Designing a minibinder against a thioredoxin-like protein

The target is a thioredoxin-like fold domain-containing protein, or possibly one domain of it.

Target sequence: MKVEIFGSGCPRCKQTEKVMKMAVEELGTNATVEKVTDMMVMMEKGIISTPAVAIDGEIVLSGKIPSLEEAKKLLKNRL

The binder is a helical miniprotein of 82 residues.

Starting design: SRLAAQLARRAEAAVQFAKDAVDELKKQGKSKKEIKDALRKIFDAAKAEIRKLGKKKGDPALAEIFVMMLNNEHRNLVLSLN

Backbone model:
Amino acid sequence: MKVEIFGSGCPRCKQTEKVMKMAVEELGTNATVEKVTDMMVMMEKGIISTPAVAIDGEIVLSGKIPSLEEAKKLLKNRL
Amino acid sequence: SRLAAQLARRAEAAVQFAKDAVDELKKQGKSKKEIKDALRKIFDAAKAEIRKLGKKKGDPALAEIFVMMLNNEHRNLVLSLN
């Protein structure tokens, strides 16, 4: 399971990355969490609202920072 | 496309410039209102530049995608001040 966080590396995007990593850790999954900051990549994927989260290539959240419970739910839907 | 790469680089540079400006203005003790006003000027100029390049190169629709990305980045920086 691959988790991608899209954004410019601003505080909101960093907080989103932090929350997703915490959720992965608390669920004990072997998911990887990766940042994507390249706007060309975001354009190619149709991402114009950040922070955005993709799980296994599917966008599951955009334009907001998830709560920890939201993040866990998003990951559990893929287990 | 080469135009998409040019627009992406210009938008990314504008965002980095805006982030650096926020950091510098905070160090100077500027108010949130003053920082928001500076951000508005920076992003307005960046969007104008992006639109100008898109029109010059014959793809204004592509430029509008990067304008939307800049609007999102502007909003993120403003929200980060709270």
């Amino acid at each position: 399971m691959k988790v991608e966080i899209f954004g410019s590396g601003c505080p909101r995007c960093k907080q989103t990355e932090k929350v997703m990593k915490m959720a992965v850790e608390e669920l004990g999954t072997n998911a990887t969490v990766e940042k994507v900051t390249d706007m060309m990549v975001m354009m190619e994927k149709g991402i114009i609202s950040t922070p955005a989260v993709a799980i296994d290539g599917e966008i599951v959240l955009s334009g907001k920072i998830p709560s920890l419970e939201e993040a866990k739910k998003l990951l559990k839907n893929r287990l | 496309s080469r135009l998409a790469a040019q627009l992406a680089r210009r938008a990314e540079a504008a965002v980095q410039f805006a982030k650096d400006a926020v950091d510098e203005l905070k160090k100077q003790g500027k108010s949130k209102k003053e920082i928001k006003d500076a951000l508005r000027k920076i992003f307005d100029a960046a969007k104008a530049e992006i639109r100008k390049l898109g029109k010059k190169k014959g793809d204004p629709a592509l430029a509008e995608i990067f304008v939307m990305m800049l609007n999102n980045e502007h909003r993120n920086l403003v929200l980060s001040l709270n």

The site on the target includes a methionine-rich helix (M39, M40, M42, M43), a loop from I47 to P51, and the stretch from S8 to R12. The binder faces it with its first and third helices. All structures and binding effects here are predicted by a model, not found by experiment. Each mutant is compared with the parent sequence, meaning the best design so far.

What does E12Q do in the binder's first helix? Predicted affinity is essentially unchanged, and the parent stays. Binder E12 packs against target M39 and hydrogen bonds to its backbone, but lies near the like-charged D38. Glutamine keeps the M39 contacts, removes the charge and adds a hydrogen bond to the target's T37 backbone, with no net benefit.

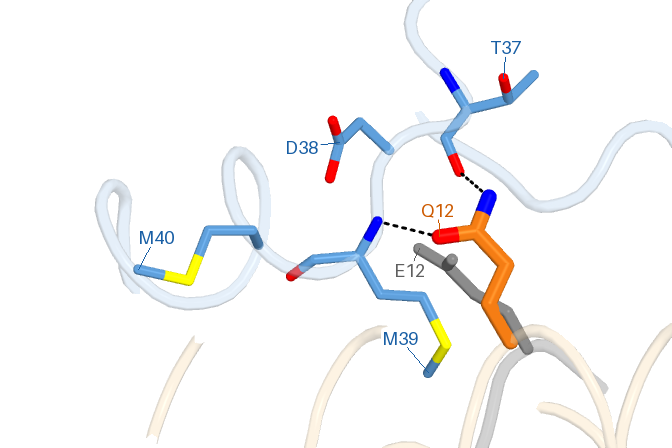
E12Q beside target T37, D38, M39 and M40, with the old side chain gray, the new one orange and target residues blue. Each close-up shows one of several predicted models, with close polar atoms joined by dashes; some don't hold up in repeat predictions, and the text doesn't count them.

How does A5I/M68I fare? It scores below the parent, with no reliable bound structure. In the parent, binder A5 only grazes target M40, while binder M68 rests on I48. A branched isoleucine may fit less well than flexible methionine, but either substitution could be responsible.

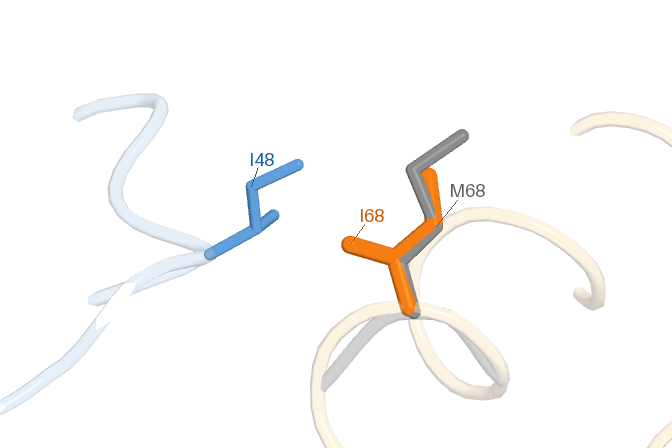
M68I near target I48, overlaid on the parent's pose.

What about A8S/E12L? The mutant is predicted to bind more weakly, and its placement is uncertain. Binder A8 normally sits against target M39 and M40, a greasy setting that may disfavor serine. Leucine at binder position 12 also has no polar group to bond with the M39 backbone.

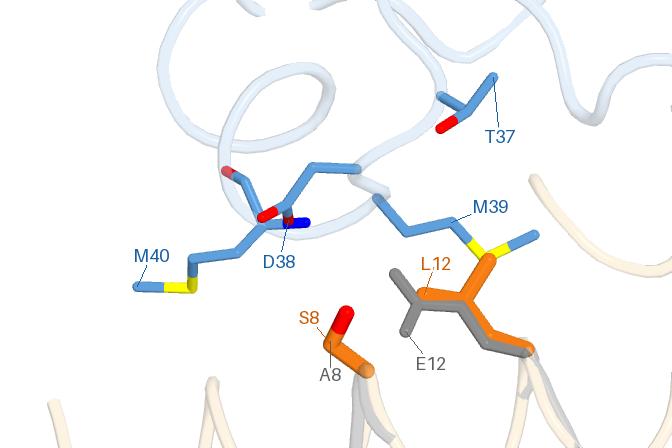
A8S/E12L laid onto the parent's pose, near target D38, M39 and M40.

What happens with E12T/V15N? The modelled interaction gets weaker, again without a dependable pose. Threonine may be too short to reach the target's M39 backbone as glutamate and glutamine do. Asparagine meanwhile puts a polar group where binder V15 brushes target S8 and M39, so the cause is unresolved.

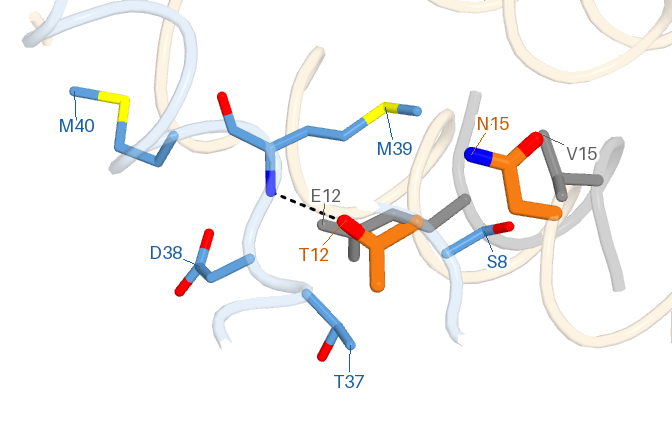
E12T/V15N with target S8, T37, D38 and M39.

Turning to the third helix, what is the effect of N72R/L79D? It is predicted to be damaging, and the model cannot place the binder with confidence. Binder N72 hydrogen bonds to both the side chain and backbone of target T50, and L79 lies against target R12. Arginine may be too long for the first job, and aspartate, although opposite in charge to R12, gives up leucine's packing surface.

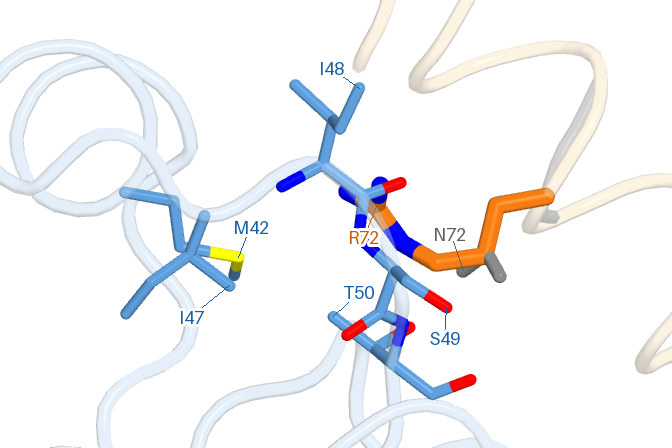
N72R beside target I48, S49 and T50, superimposed on the parent's pose.

How does the design respond to K19M? Predicted affinity increases greatly, and this mutant becomes the parent. Binder K19 touches target S8 and C10 and hydrogen bonds to the S8 backbone. Methionine keeps only the packing on C10, and binder E73 loses its hydrogen bond to target T50. A plausible reason for the gain is that an uncharged side chain is easier to bury beside cysteine than lysine is.

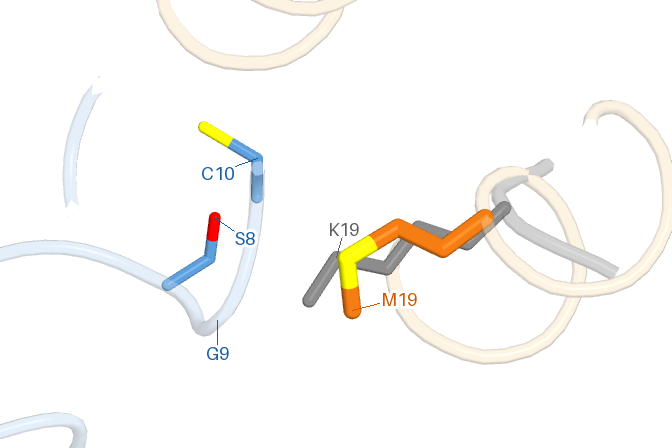
K19M next to target S8, G9 and C10.

What comes of L3V/L62V? The pair is predicted to be advantageous and is carried forward. Neither leucine makes steady contact with the target. Afterward, binder V62 grazes target M43 and binder A4 packs against it, while V3 remains out of contact. The helices may settle slightly differently, but these small shifts do not clearly explain the gain.

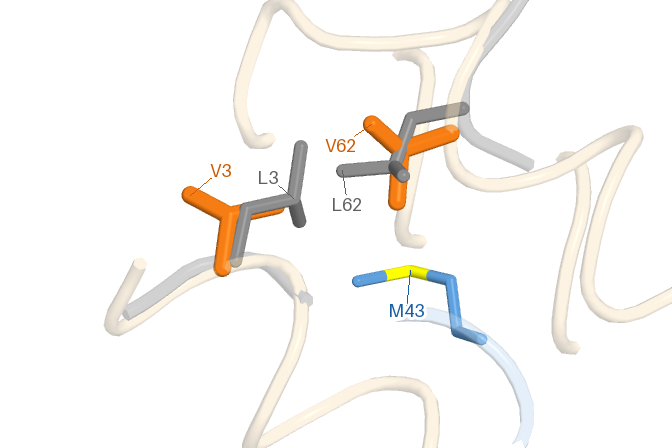
L3V/L62V with target M43.

What does A4E/I65L change? The mutant scores below the parent. Glutamate at binder position 4 still touches target M40 and M43, but brings a charge to a nonpolar patch. Binder I65 packs on M43, whereas leucine only skims target I48, and binder A8 loses touch with M39. Both substitutions may degrade the fit to the methionines.

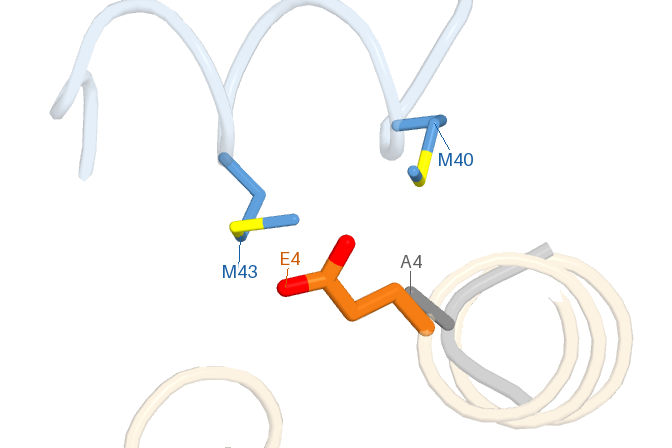
A4E against target M40 and M43.

How does A5R/F17E compare? It is predicted to bind more tightly and becomes the parent. Binder R5 packs on target M40, which alanine hardly reached, probably using the nonpolar stem of its side chain. Binder A11 gains contact with target M39, though A4 leaves M43 and A8 leaves M39. Position 17 has no steady target contact either way, but an indirect contribution cannot be excluded.

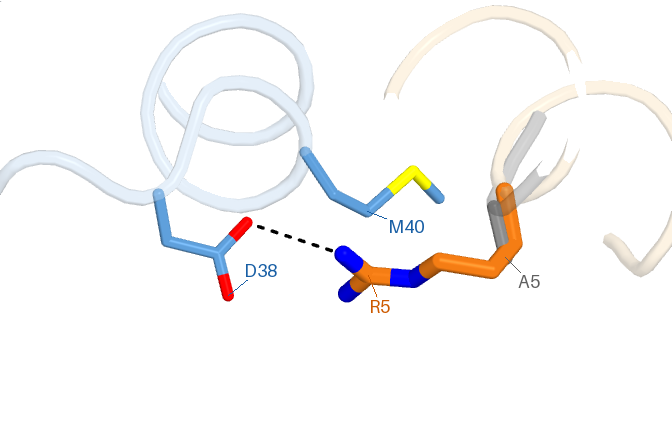
A5R near target D38 and M40.

What follows from N72M/R75K? The modelled interaction gets much weaker. Methionine at binder position 72 packs along target I48, S49 and T50 but loses asparagine's hydrogen bonds to that loop, and binder M68 and M69 come away from I48. Lysine at 75 is no longer close to the like-charged target R12. The lost hydrogen bonds are the likelier cause.

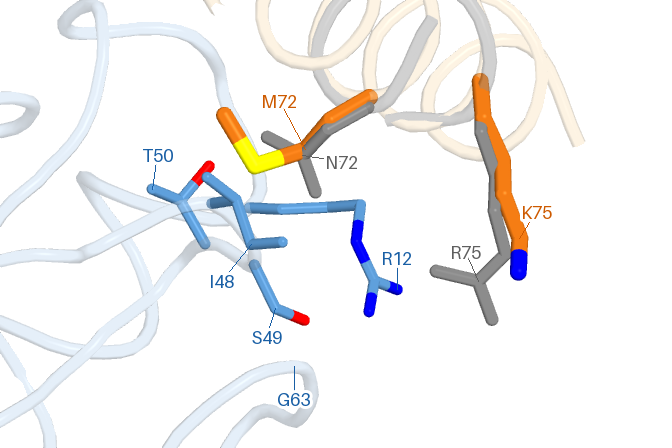
N72M/R75K with target R12, I48, S49 and T50.

And S1L/L77M? Predicted affinity decreases sharply. Leucine at the binder's tip grazes target M40, as serine did, and now E44 too. Binder L77 lightly touches target C10 and P11, whereas methionine makes no lasting contact. Such marginal changes do not explain so large a drop.

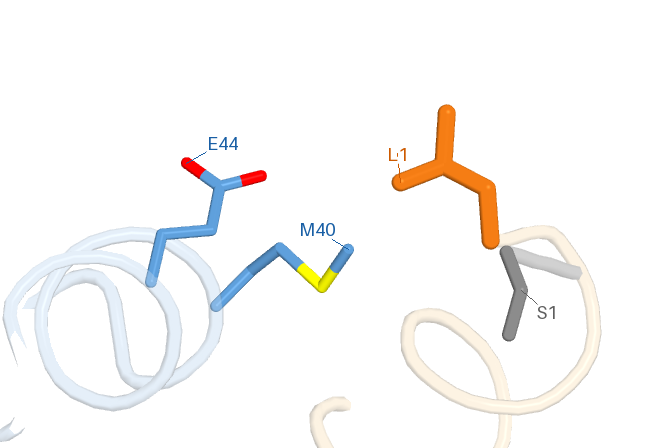
S1L near target M40 and E44.

What is the result of R75D/N76W? It scores far below the parent. Binder N76 packs on target C10 and R12 and hydrogen bonds to R12 and T50. Tryptophan packs on R12 and P51 but retains only the bond to the T50 backbone, and neighboring binder N72 loses its bonds to the loop's backbone. The bulky ring probably disrupts this polar network, while aspartate at 75 finds no steady partner.

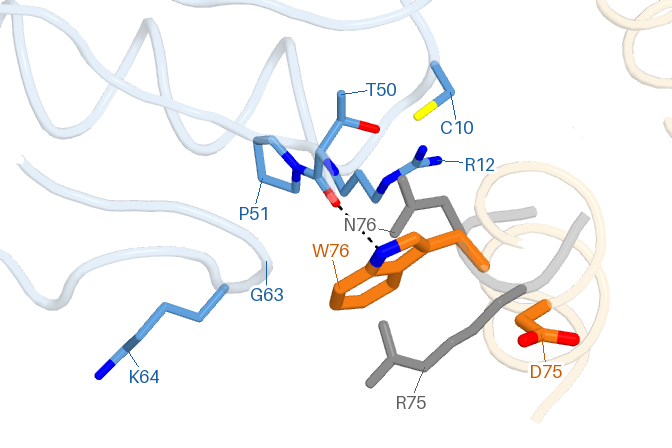
R75D/N76W with target C10, R12, T50 and P51.

What does R75M do alone? It is predicted to be tolerated, with no clear gain, so the parent stays. Methionine removes the positive charge near target R12 and makes no steady contact, while binder E73 regains its bond to target T50. Arginine thus seems dispensable here, which points toward positions 72 and 76 in the earlier pairs that also changed R75.

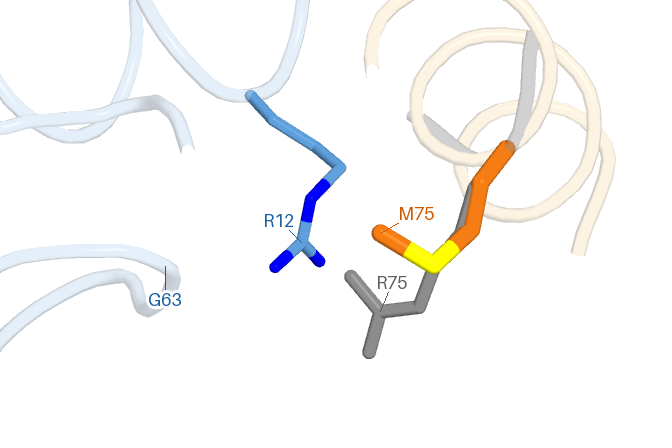
R75M near target R12 and G63.

Where does A11F/S80D leave the design? It is predicted to bind much more weakly. Binder position 11 still packs on target M39, and position 80 on P11. However, binder R5 loses M40 and binder E12 loses its hydrogen bond to the M39 backbone. Phenylalanine may push the first helix away, and a charge against proline could also be costly.

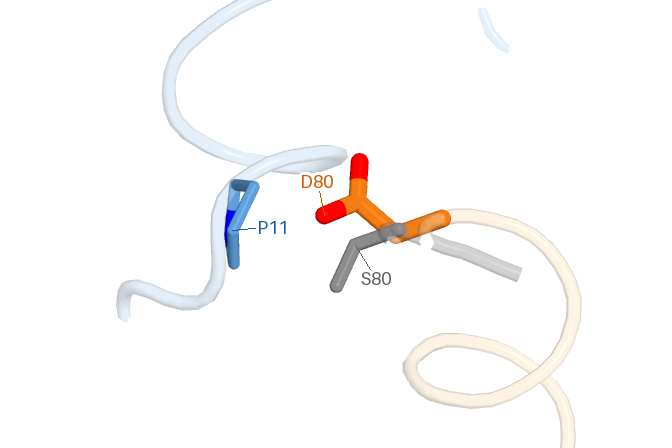
S80D beside target P11.

How does V15L/M69Q perform? The modelled interaction gets weaker. Binder M69 nestles among target M39, M42, M43 and I48. Glutamine keeps I48 and hydrogen bonds to the I47 backbone, but abandons the methionines. Binder L15 packs on target S8 and M39 more than valine did, yet binder A11 loses M39 and M19 loses C10. The lost nonpolar packing probably outweighs the new contacts.

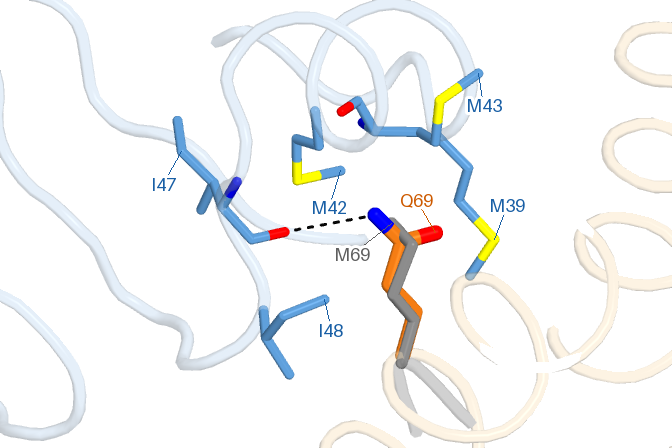
M69Q among target M39, M42, M43, I47 and I48.

What happens with R5H/N72Q? It scores about level with the parent, which is retained. Histidine at binder position 5 still packs on target M40. Glutamine at 72 keeps the hydrogen bond to the target's T50 backbone but loses those to I48 and the T50 side chain. Binder R9 gains a salt bridge to target D38, and E73 a bond to T50, which may compensate.

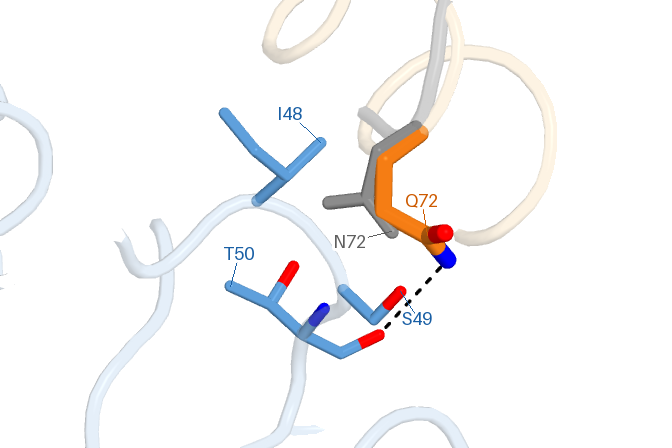
N72Q beside target I48, S49 and T50.

The best design overall carries L3V/A5R/F17E/K19M/L62V. It scores far above the starting design, and its interface is modelled with confidence.

Final design: SRVARQLARRAEAAVQEAMDAVDELKKQGKSKKEIKDALRKIFDAAKAEIRKLGKKKGDPAVAEIFVMMLNNEHRNLVLSLN

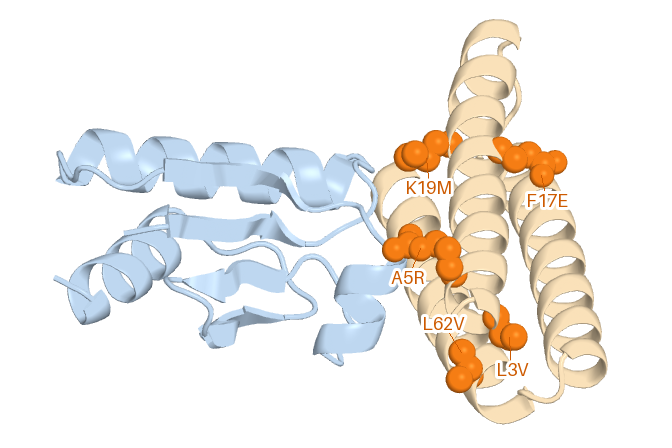
The whole final complex, with the target pale blue, the binder pale orange and side chains that differ from the start as orange spheres.

The predictions favor nonpolar cover for the target's methionines and I48. Binder M69 is central, flanked by F66 and M68, with small alanines at 4, 8 and 11 and arginine, or perhaps histidine, at 5 against target M40. Beside target C10, methionine at binder position 19 is strongly preferred to lysine, the clearest gain from a single substitution.

The target's polar groups appear to want hydrogen-bonding partners of suitable length: asparagine or possibly glutamine at binder position 72 for the loop around T50, asparagine at 76 for T50 and R12, and glutamate or glutamine at 12 for the M39 backbone. Binder E73 bonds to target S8, while L79 and S80 cover R12 and P11.

Removing like charges at binder positions 12 and 75 brings no predicted benefit. The models argue against bulky rings at 11 and 76, methionine or arginine at 72, and polar replacements at 4, 8 and 69, though each of these warnings rests on a mutant with two substitutions.